Antibody substitutions at a strand-and-loop site on zebrafish TBCC domain-containing protein 1

This site on TBCC domain-containing protein 1 (tbccd1) from Danio rerio poses a mixed chemical problem. Its strands and loops present aromatic and aliphatic side chains alongside polar groups, so an antibody must cover nonpolar surface while replacing the hydrogen bonds that buried polar atoms would otherwise make with water. All structures and binding effects here are computed, and none has been measured.

The target sequence is: PPGSRLVLMSQVCKQTLAKDSEKLNDVNIKLHRCSEAFIYLLSPLWSVTLDKCRNSTLVLGPVRTSVHIQSCENVRVVCVAGRLTIGGSFNCTIHSLTPTRPLLLPGNASLTLGPFHTQYPTLEDHMASAGLAVVPNLWNQPLLFGV

The starting antibody Fv is: VH: QVQLVQSGAEVKKPGASVKVSCKASGYTFSRYVINWMRQAPGQGLEWMGWISPIFDTEKYADKFQGRVTFTLDTSISTAYMELSRLRSDDTAVYYCARDYGYKWEFDYWGQGTLVTVSS VL: DVVMTQSPLSLPVTLGQPASISCRSSQSLVQEDGKTYLHWYLQKPGQSPQLLIYKVSNRDSGVPDRFSGSGSGTDFTLKISRVEAEDVGVYYCMQGTYYPYTFGQGTKLEIK

Predicted complex (target, then binder):
Amino acid sequence: PPGSRLVLMSQVCKQTLAKDSEKLNDVNIKLHRCSEAFIYLLSPLWSVTLDKCRNSTLVLGPVRTSVHIQSCENVRVVCVAGRLTIGGSFNCTIHSLTPTRPLLLPGNASLTLGPFHTQYPTLEDHMASAGLAVVPNLWNQPLLFGV
Amino acid sequence: QVQLVQSGAEVKKPGASVKVSCKASGYTFSRYVINWMRQAPGQGLEWMGWISPIFDTEKYADKFQGRVTFTLDTSISTAYMELSRLRSDDTAVYYCARDYGYKWEFDYWGQGTLVTVSS
Amino acid sequence: DVVMTQSPLSLPVTLGQPASISCRSSQSLVQEDGKTYLHWYLQKPGQSPQLLIYKVSNRDSGVPDRFSGSGSGTDFTLKISRVEAEDVGVYYCMQGTYYPYTFGQGTKLEIK
């Protein structure tokens, strides 16, 4: 059932990890303490949390619900997501397509937001699967909370 | 047939920069990562990093961080490597190689480009 | 950095006889996906390197079956069952699991 499984990827370091398997369809992903890594998860996903990652690049397939970035440093994220939340993060760059206003929680510094700008062959099908095929992009309209 | 054709040999002075091209043919350029390696005369191979046309991402080996830049021109299926602040120990044959899907298998290599750095 | 150590560094072989090259890594090469990114390349005199074996034991297209790879973890072996004149060159192992990607020192195979 969609959104019923959690896949934890902990301490992926100094590696490229690329997955595009249908086994990742509609799963919740948690990336924890990854560093110096390139992580490519090219499937339609349910949710993604990045926690305490640093010096890494994440390229995600469309995320139906939310991408939450917390306590990250020197991280680049490329995503299509229903919602985007960022907190406690330093020197991070997020390129997104999101139909909701990105939520910026306390503790961030040196964040860069930009529009989604990548492509892969099955991206459009994955966006449709995630309910994000024809949506406006509000990447440049963040909400600040507790500033 | 898959081919990677590199630009010709270069002679440079210390402190200069060099830009080596790698033109791809015979495959879908946007599906493959381009890696760069070098080989000093009589020495082994050294990985310098990669650039991906798929996601506009790149990785430089720490040794070259700050001195090397990889770029792509996808309209002509060409990858470039520029190395700055050249030293005599940068004298080497520079190779491009392709990799599918981040498997690091380097199945096709360019013919190599000799860069000689001398005063 | 993962250090890749090859032995021998020089390998003179009589035509038709077997040859064996060892490659040892300073740490396990098994990635999070369960795969081992250990590859073998041959650089013939005056040529670019060419892929022989990928992921420990898989021969690349067009590589004769006299070449075989084996090993696990940190210890890997390339074998040539019957050396031919065209096998002359320098053999490199390479790991693609951890940045920076690193090569062994090379093993120069010669016909004696």

Numbering is sequential along each chain rather than following an antibody scheme. Antibody residues are marked heavy or light. Each variant is made from, and compared with, the parent sequence, meaning the best design up to that point.

Q: What does light Q31Y, in CDR-L1, do to binding?

A: It is predicted to weaken binding greatly. The glutamine hydrogen-bonds to the backbone of target T16. With tyrosine, the antibody cannot be placed reliably on the target, so its new contacts are unknown. The long, rigid side chain may be unable to make that bond without crowding the site. The glutamine stays.

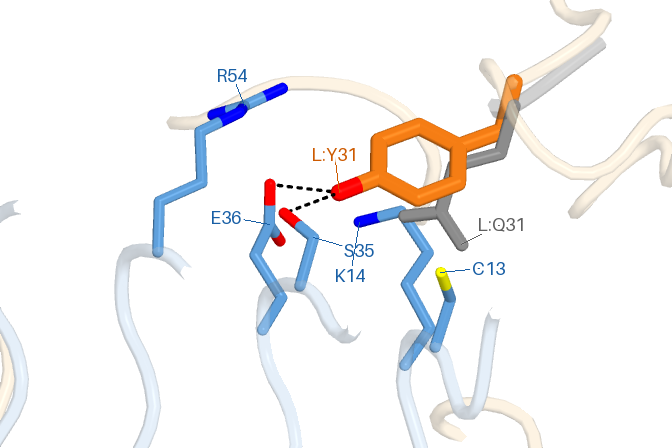
Light Q31Y is shown with the parent laid onto the new pose, the old side chain in gray, the new one in orange and target C13, K14, S35, E36 and R54 in blue. In every panel, a dashed line is a polar contact in that particular model; the description keeps to bonds found in a majority of the models.

Q: How does light Y98I, in CDR-L3, fare?

A: This substitution is predicted to be neutral. The tyrosine rests against target Q15, whereas isoleucine only grazes target C13, K14 and Q15. A backbone hydrogen bond from heavy D56 to target R76 also disappears. Neither lost contact seems to contribute much, and the parent sequence is unchanged.

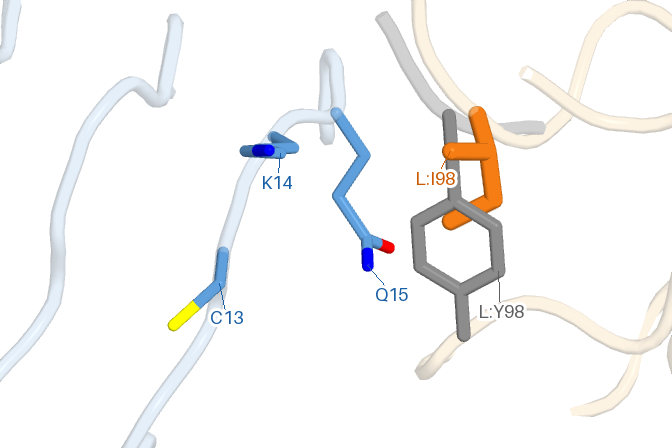
Light Y98I is shown beside target C13, K14 and Q15.

Q: What follows when heavy W50D puts a small acid in place of a large ring in CDR-H2?

A: Affinity is expected to stay about the same. The tryptophan lies against target F38, while aspartate finds no lasting partner. Several contacts shift elsewhere: the bond from heavy D56 to target R76 is lost, but heavy K59 and Y102 gain hydrogen bonds to target T16 and Y40, respectively. These gains may offset the missing ring. The substitution is not kept.

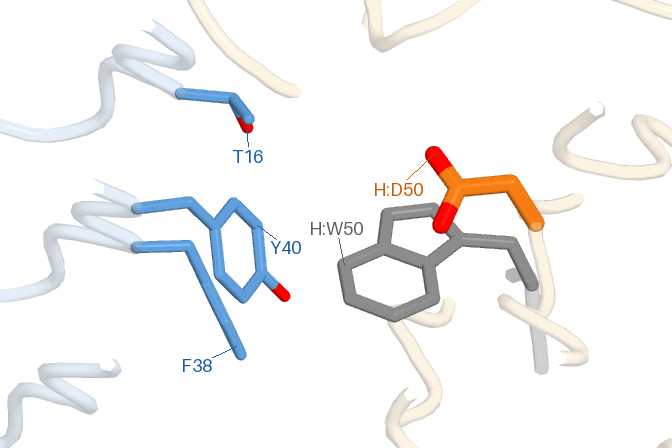
Heavy W50D appears with target T16, F38 and Y40.

Q: What is the effect of light Q31H, in CDR-L1?

A: It is predicted to strengthen binding slightly. Histidine preserves the hydrogen bond to the backbone of target T16 and adds packing against target Q15 and L17. Neighbouring light E32 also gains a backbone hydrogen bond to target Q15. The compact polar ring apparently supplies extra contact surface while still fitting where tyrosine may not. This variant becomes the parent sequence.

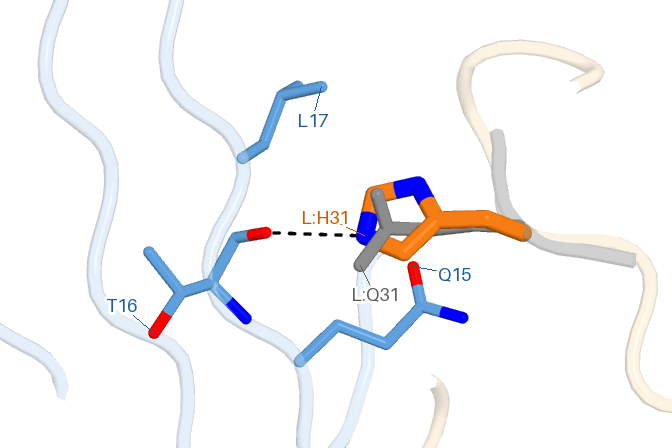
Light Q31H is drawn with target Q15, T16 and L17.

Q: Does heavy F55L, in CDR-H2, alter binding?

A: Little change is predicted. Both side chains cover the hydrophobic patch formed by target Y40, L42 and V59, with leucine touching target Y120 instead of T118. Among other shifts, heavy E58 gains a salt bridge to target R76, heavy D62 approaches the like charge of target E36, and heavy Y102 leaves target Y40. The patch seems to accept aliphatic as well as aromatic cover. Phenylalanine is retained.

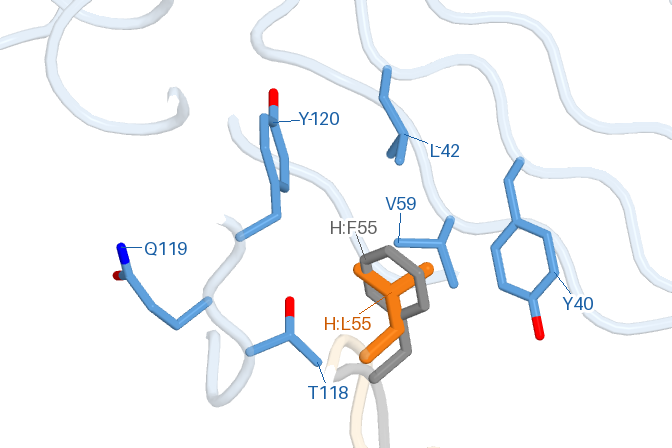
Heavy F55L is shown among target Y40, L42, V59, T118, Q119 and Y120.

Q: How does the design respond to light E32S, in CDR-L1?

A: The substitution is expected to enhance affinity. Glutamate leans on target V12 and makes a backbone hydrogen bond to target Q15. Serine gives up the packing, keeps that bond and adds a hydrogen bond of its own to the same glutamine. Light T97 also gains a backbone hydrogen bond to target Q15, while light Y98 loosens its contact there. A short hydroxyl side chain probably lets the loops satisfy this amide more fully. Light E32S joins the parent sequence.

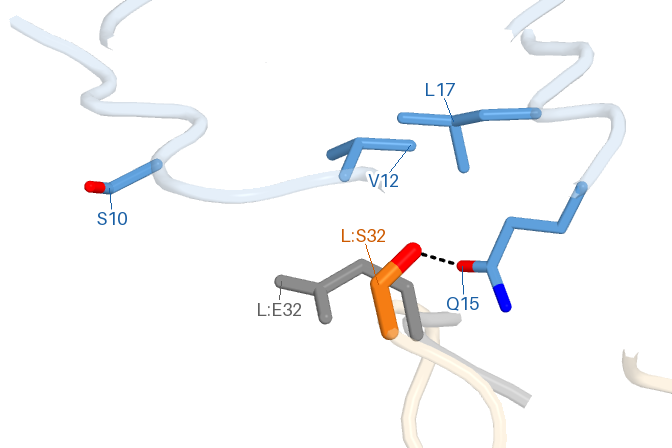
Light E32S appears with target S10, V12, Q15 and L17.

Q: What comes of heavy I54H, in CDR-H2?

A: A neutral effect is predicted. Isoleucine only brushes target Q119, whereas histidine settles against target Y120 and P121, and light Y98 regains its packing on target Q15. The added contact may be too peripheral to repay the cost of taking a polar ring out of water. The parent sequence stays as it is.

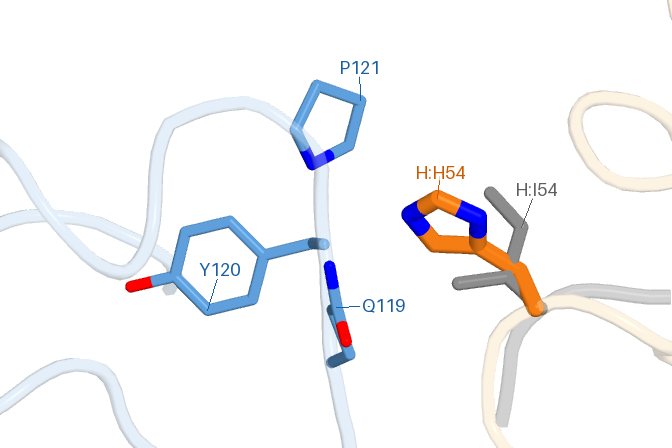
Heavy I54H is drawn beside target Q119, Y120 and P121.

Q: What happens with light Y98H, in CDR-L3?

A: It is predicted to be strongly deleterious. In the parent sequence, the tyrosine makes only glancing contact with target C13, K14 and Q15, and the histidine variant yields no dependable bound arrangement. The contacts do not explain so large a loss, particularly as isoleucine is tolerated in an earlier parent. The variant is dropped.

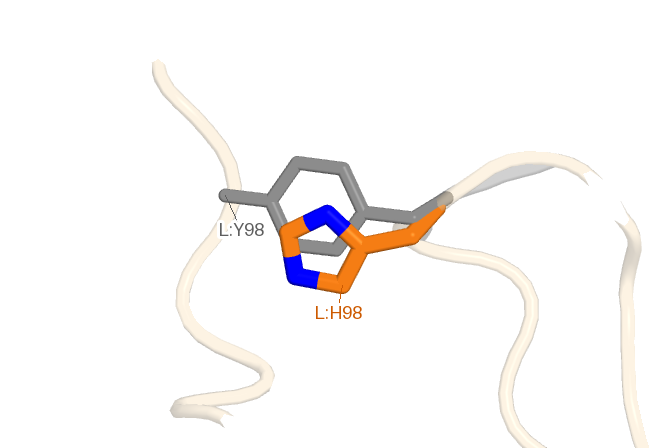
Light Y98H is shown with the parent laid onto the new pose.

Q: How does heavy Y102W, which enlarges a ring in CDR-H3, compare with the parent sequence?

A: Predicted binding is about equal. Tyrosine contacts target T16, A18 and Y40, and tryptophan keeps the latter two while trading target T16 for L42. Heavy I54 and light D33 pick up packing, but light S32 loses its backbone hydrogen bond to target Q15. The larger ring seems to redistribute contacts without net benefit, and it is not carried forward.

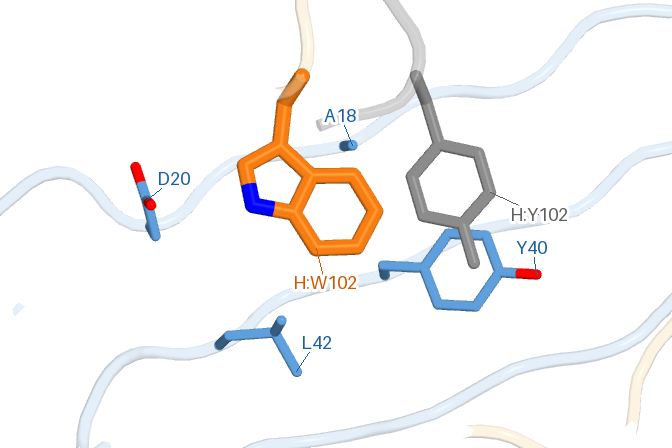
Heavy Y102W is shown near target A18, D20, Y40 and L42, with the parent laid onto the new pose.

Q: What is the result of heavy K59I, in CDR-H2?

A: It is predicted to diminish binding sharply. Lysine and isoleucine both sit against target F38, but their surroundings differ. Heavy T57 loses its hydrogen bond to target Y40, heavy F55 leaves target L42, and light S32 loses its backbone bond to target Q15. New packing by heavy W50, I54 and T57 evidently does not compensate. The branched side chain may displace its neighbours, or the lost charge may matter. Lysine remains.

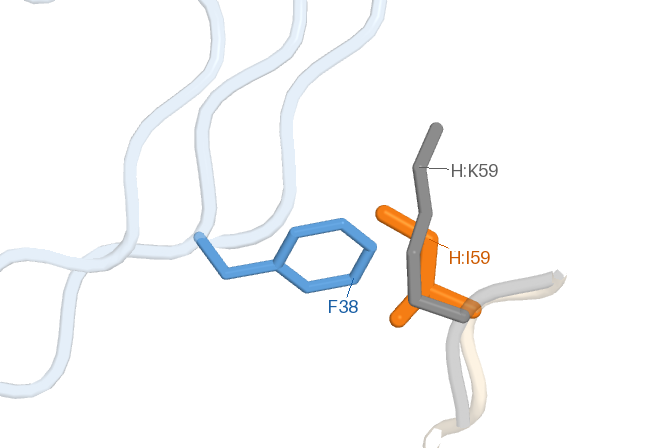
Heavy K59I appears next to target F38.

Q: What does removing a hydroxyl from CDR-H3, through heavy Y102F, do?

A: The change is predicted to boost binding. Phenylalanine lies against target T16, A18 and Y40 just as tyrosine does, so the contacts alone do not account for the gain. One possibility is that the hydroxyl is costly to bury without a partner, and the plain ring avoids that cost without the rearrangement seen with tryptophan. Heavy Y102F enters the parent sequence.

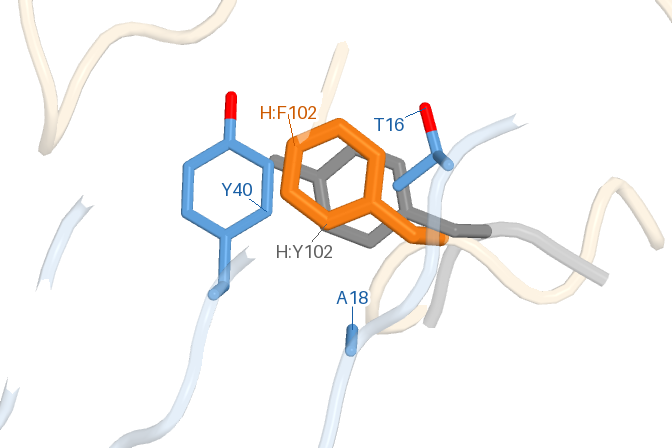
Heavy Y102F is drawn with target T16, A18 and Y40.

Q: How does light H31V, in CDR-L1, affect affinity?

A: It is expected to reduce affinity severely. Histidine packs against target Q15 and L17 and bonds to the backbone of target T16, while valine scarcely reaches target Q15. Light S32 and T97 also lose their hydrogen bonds to that glutamine, although heavy D56 gains a salt bridge to target R76. A short nonpolar side chain here appears to undo the surrounding polar network. Histidine is kept.

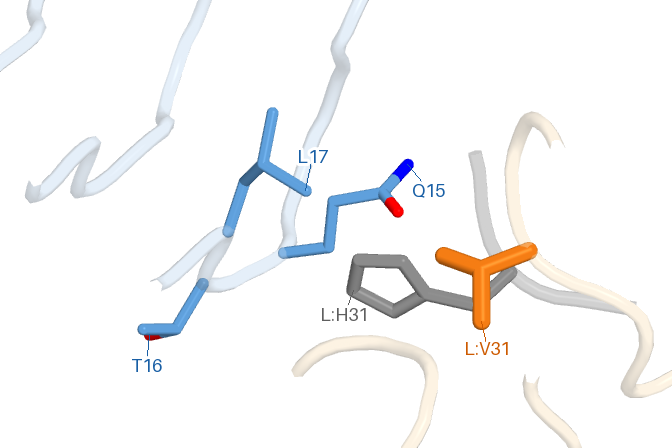
Light H31V is shown with target Q15, T16 and L17.

Q: And light H31S, at the same position?

A: This variant is predicted to weaken binding. Serine hydrogen-bonds to target Q15 but lacks the histidine's packing and its bond to the backbone of target T16. Light T97 loses its bond to target Q15, while light S32 and Y98 gain contact with target V12 and K14, respectively. Keeping part of the polar network may be why serine costs less than valine. The parent sequence stands.

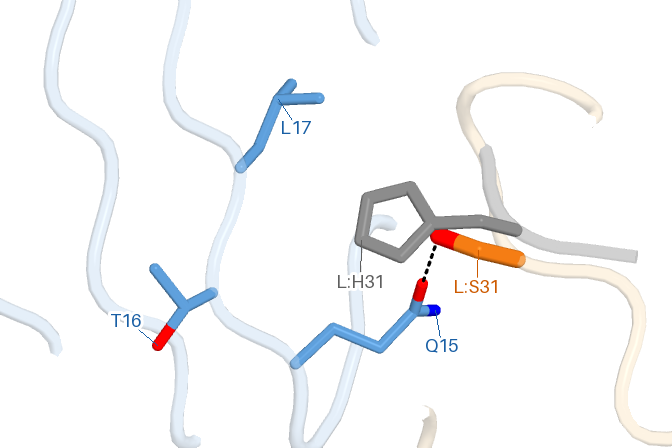
Light H31S appears beside target Q15, T16 and L17.

Q: What does light Y98E, which places an acid in CDR-L3, do to binding?

A: It is predicted to be neutral. Where tyrosine skims target C13, K14 and Q15, glutamate rests against target K14, though without a salt bridge. Light T97 loses its bond to target Q15, and light Y99 its contact with target F38. Gains and losses may roughly cancel, and the substitution is not adopted.

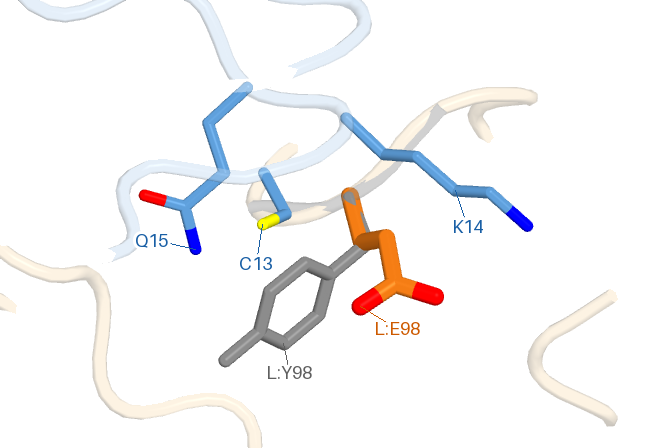
Light Y98E is drawn with target C13, K14 and Q15.

The best design carries light Q31H/E32S and heavy Y102F. It is predicted to bind far better than the starting antibody, and its interface is modelled with moderate confidence.

Its sequence is: VH: QVQLVQSGAEVKKPGASVKVSCKASGYTFSRYVINWMRQAPGQGLEWMGWISPIFDTEKYADKFQGRVTFTLDTSISTAYMELSRLRSDDTAVYYCARDYGFKWEFDYWGQGTLVTVSS VL: DVVMTQSPLSLPVTLGQPASISCRSSQSLVHSDGKTYLHWYLQKPGQSPQLLIYKVSNRDSGVPDRFSGSGSGTDFTLKISRVEAEDVGVYYCMQGTYYPYTFGQGTKLEIK

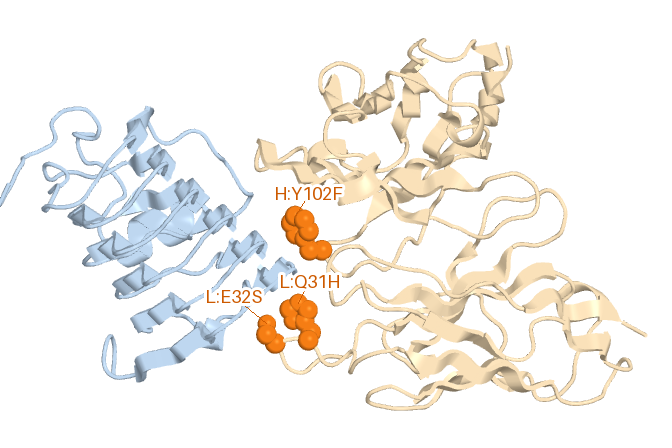
The whole final complex is shown with the target in pale blue, the antibody in pale orange and the side chains that differ from the start as orange spheres.

The predictions favor a binder that meets target K14 to L17 with well-placed hydrogen bonds. Of the residues tried, histidine suits light 31 best, packing while bonding to the target backbone, and serine is preferred to glutamate at light 32. Light T97 and Y99 complete this modelled network, and heavy W104 rests on target T16, though no variant tests those three.

Over the target's strands, the predictions favor nonpolar cover: phenylalanine at heavy 102 against target T16, A18 and Y40, and phenylalanine or leucine at heavy 55 against target Y40, L42 and V59. Beside target F38, they prefer the flexible lysine at heavy 59. The substitutions tried at heavy 50 and 54 make little predicted difference, as do isoleucine and glutamate at light 98. The choices they argue against are tyrosine, valine or serine at light 31, histidine at light 98 and isoleucine at heavy 59.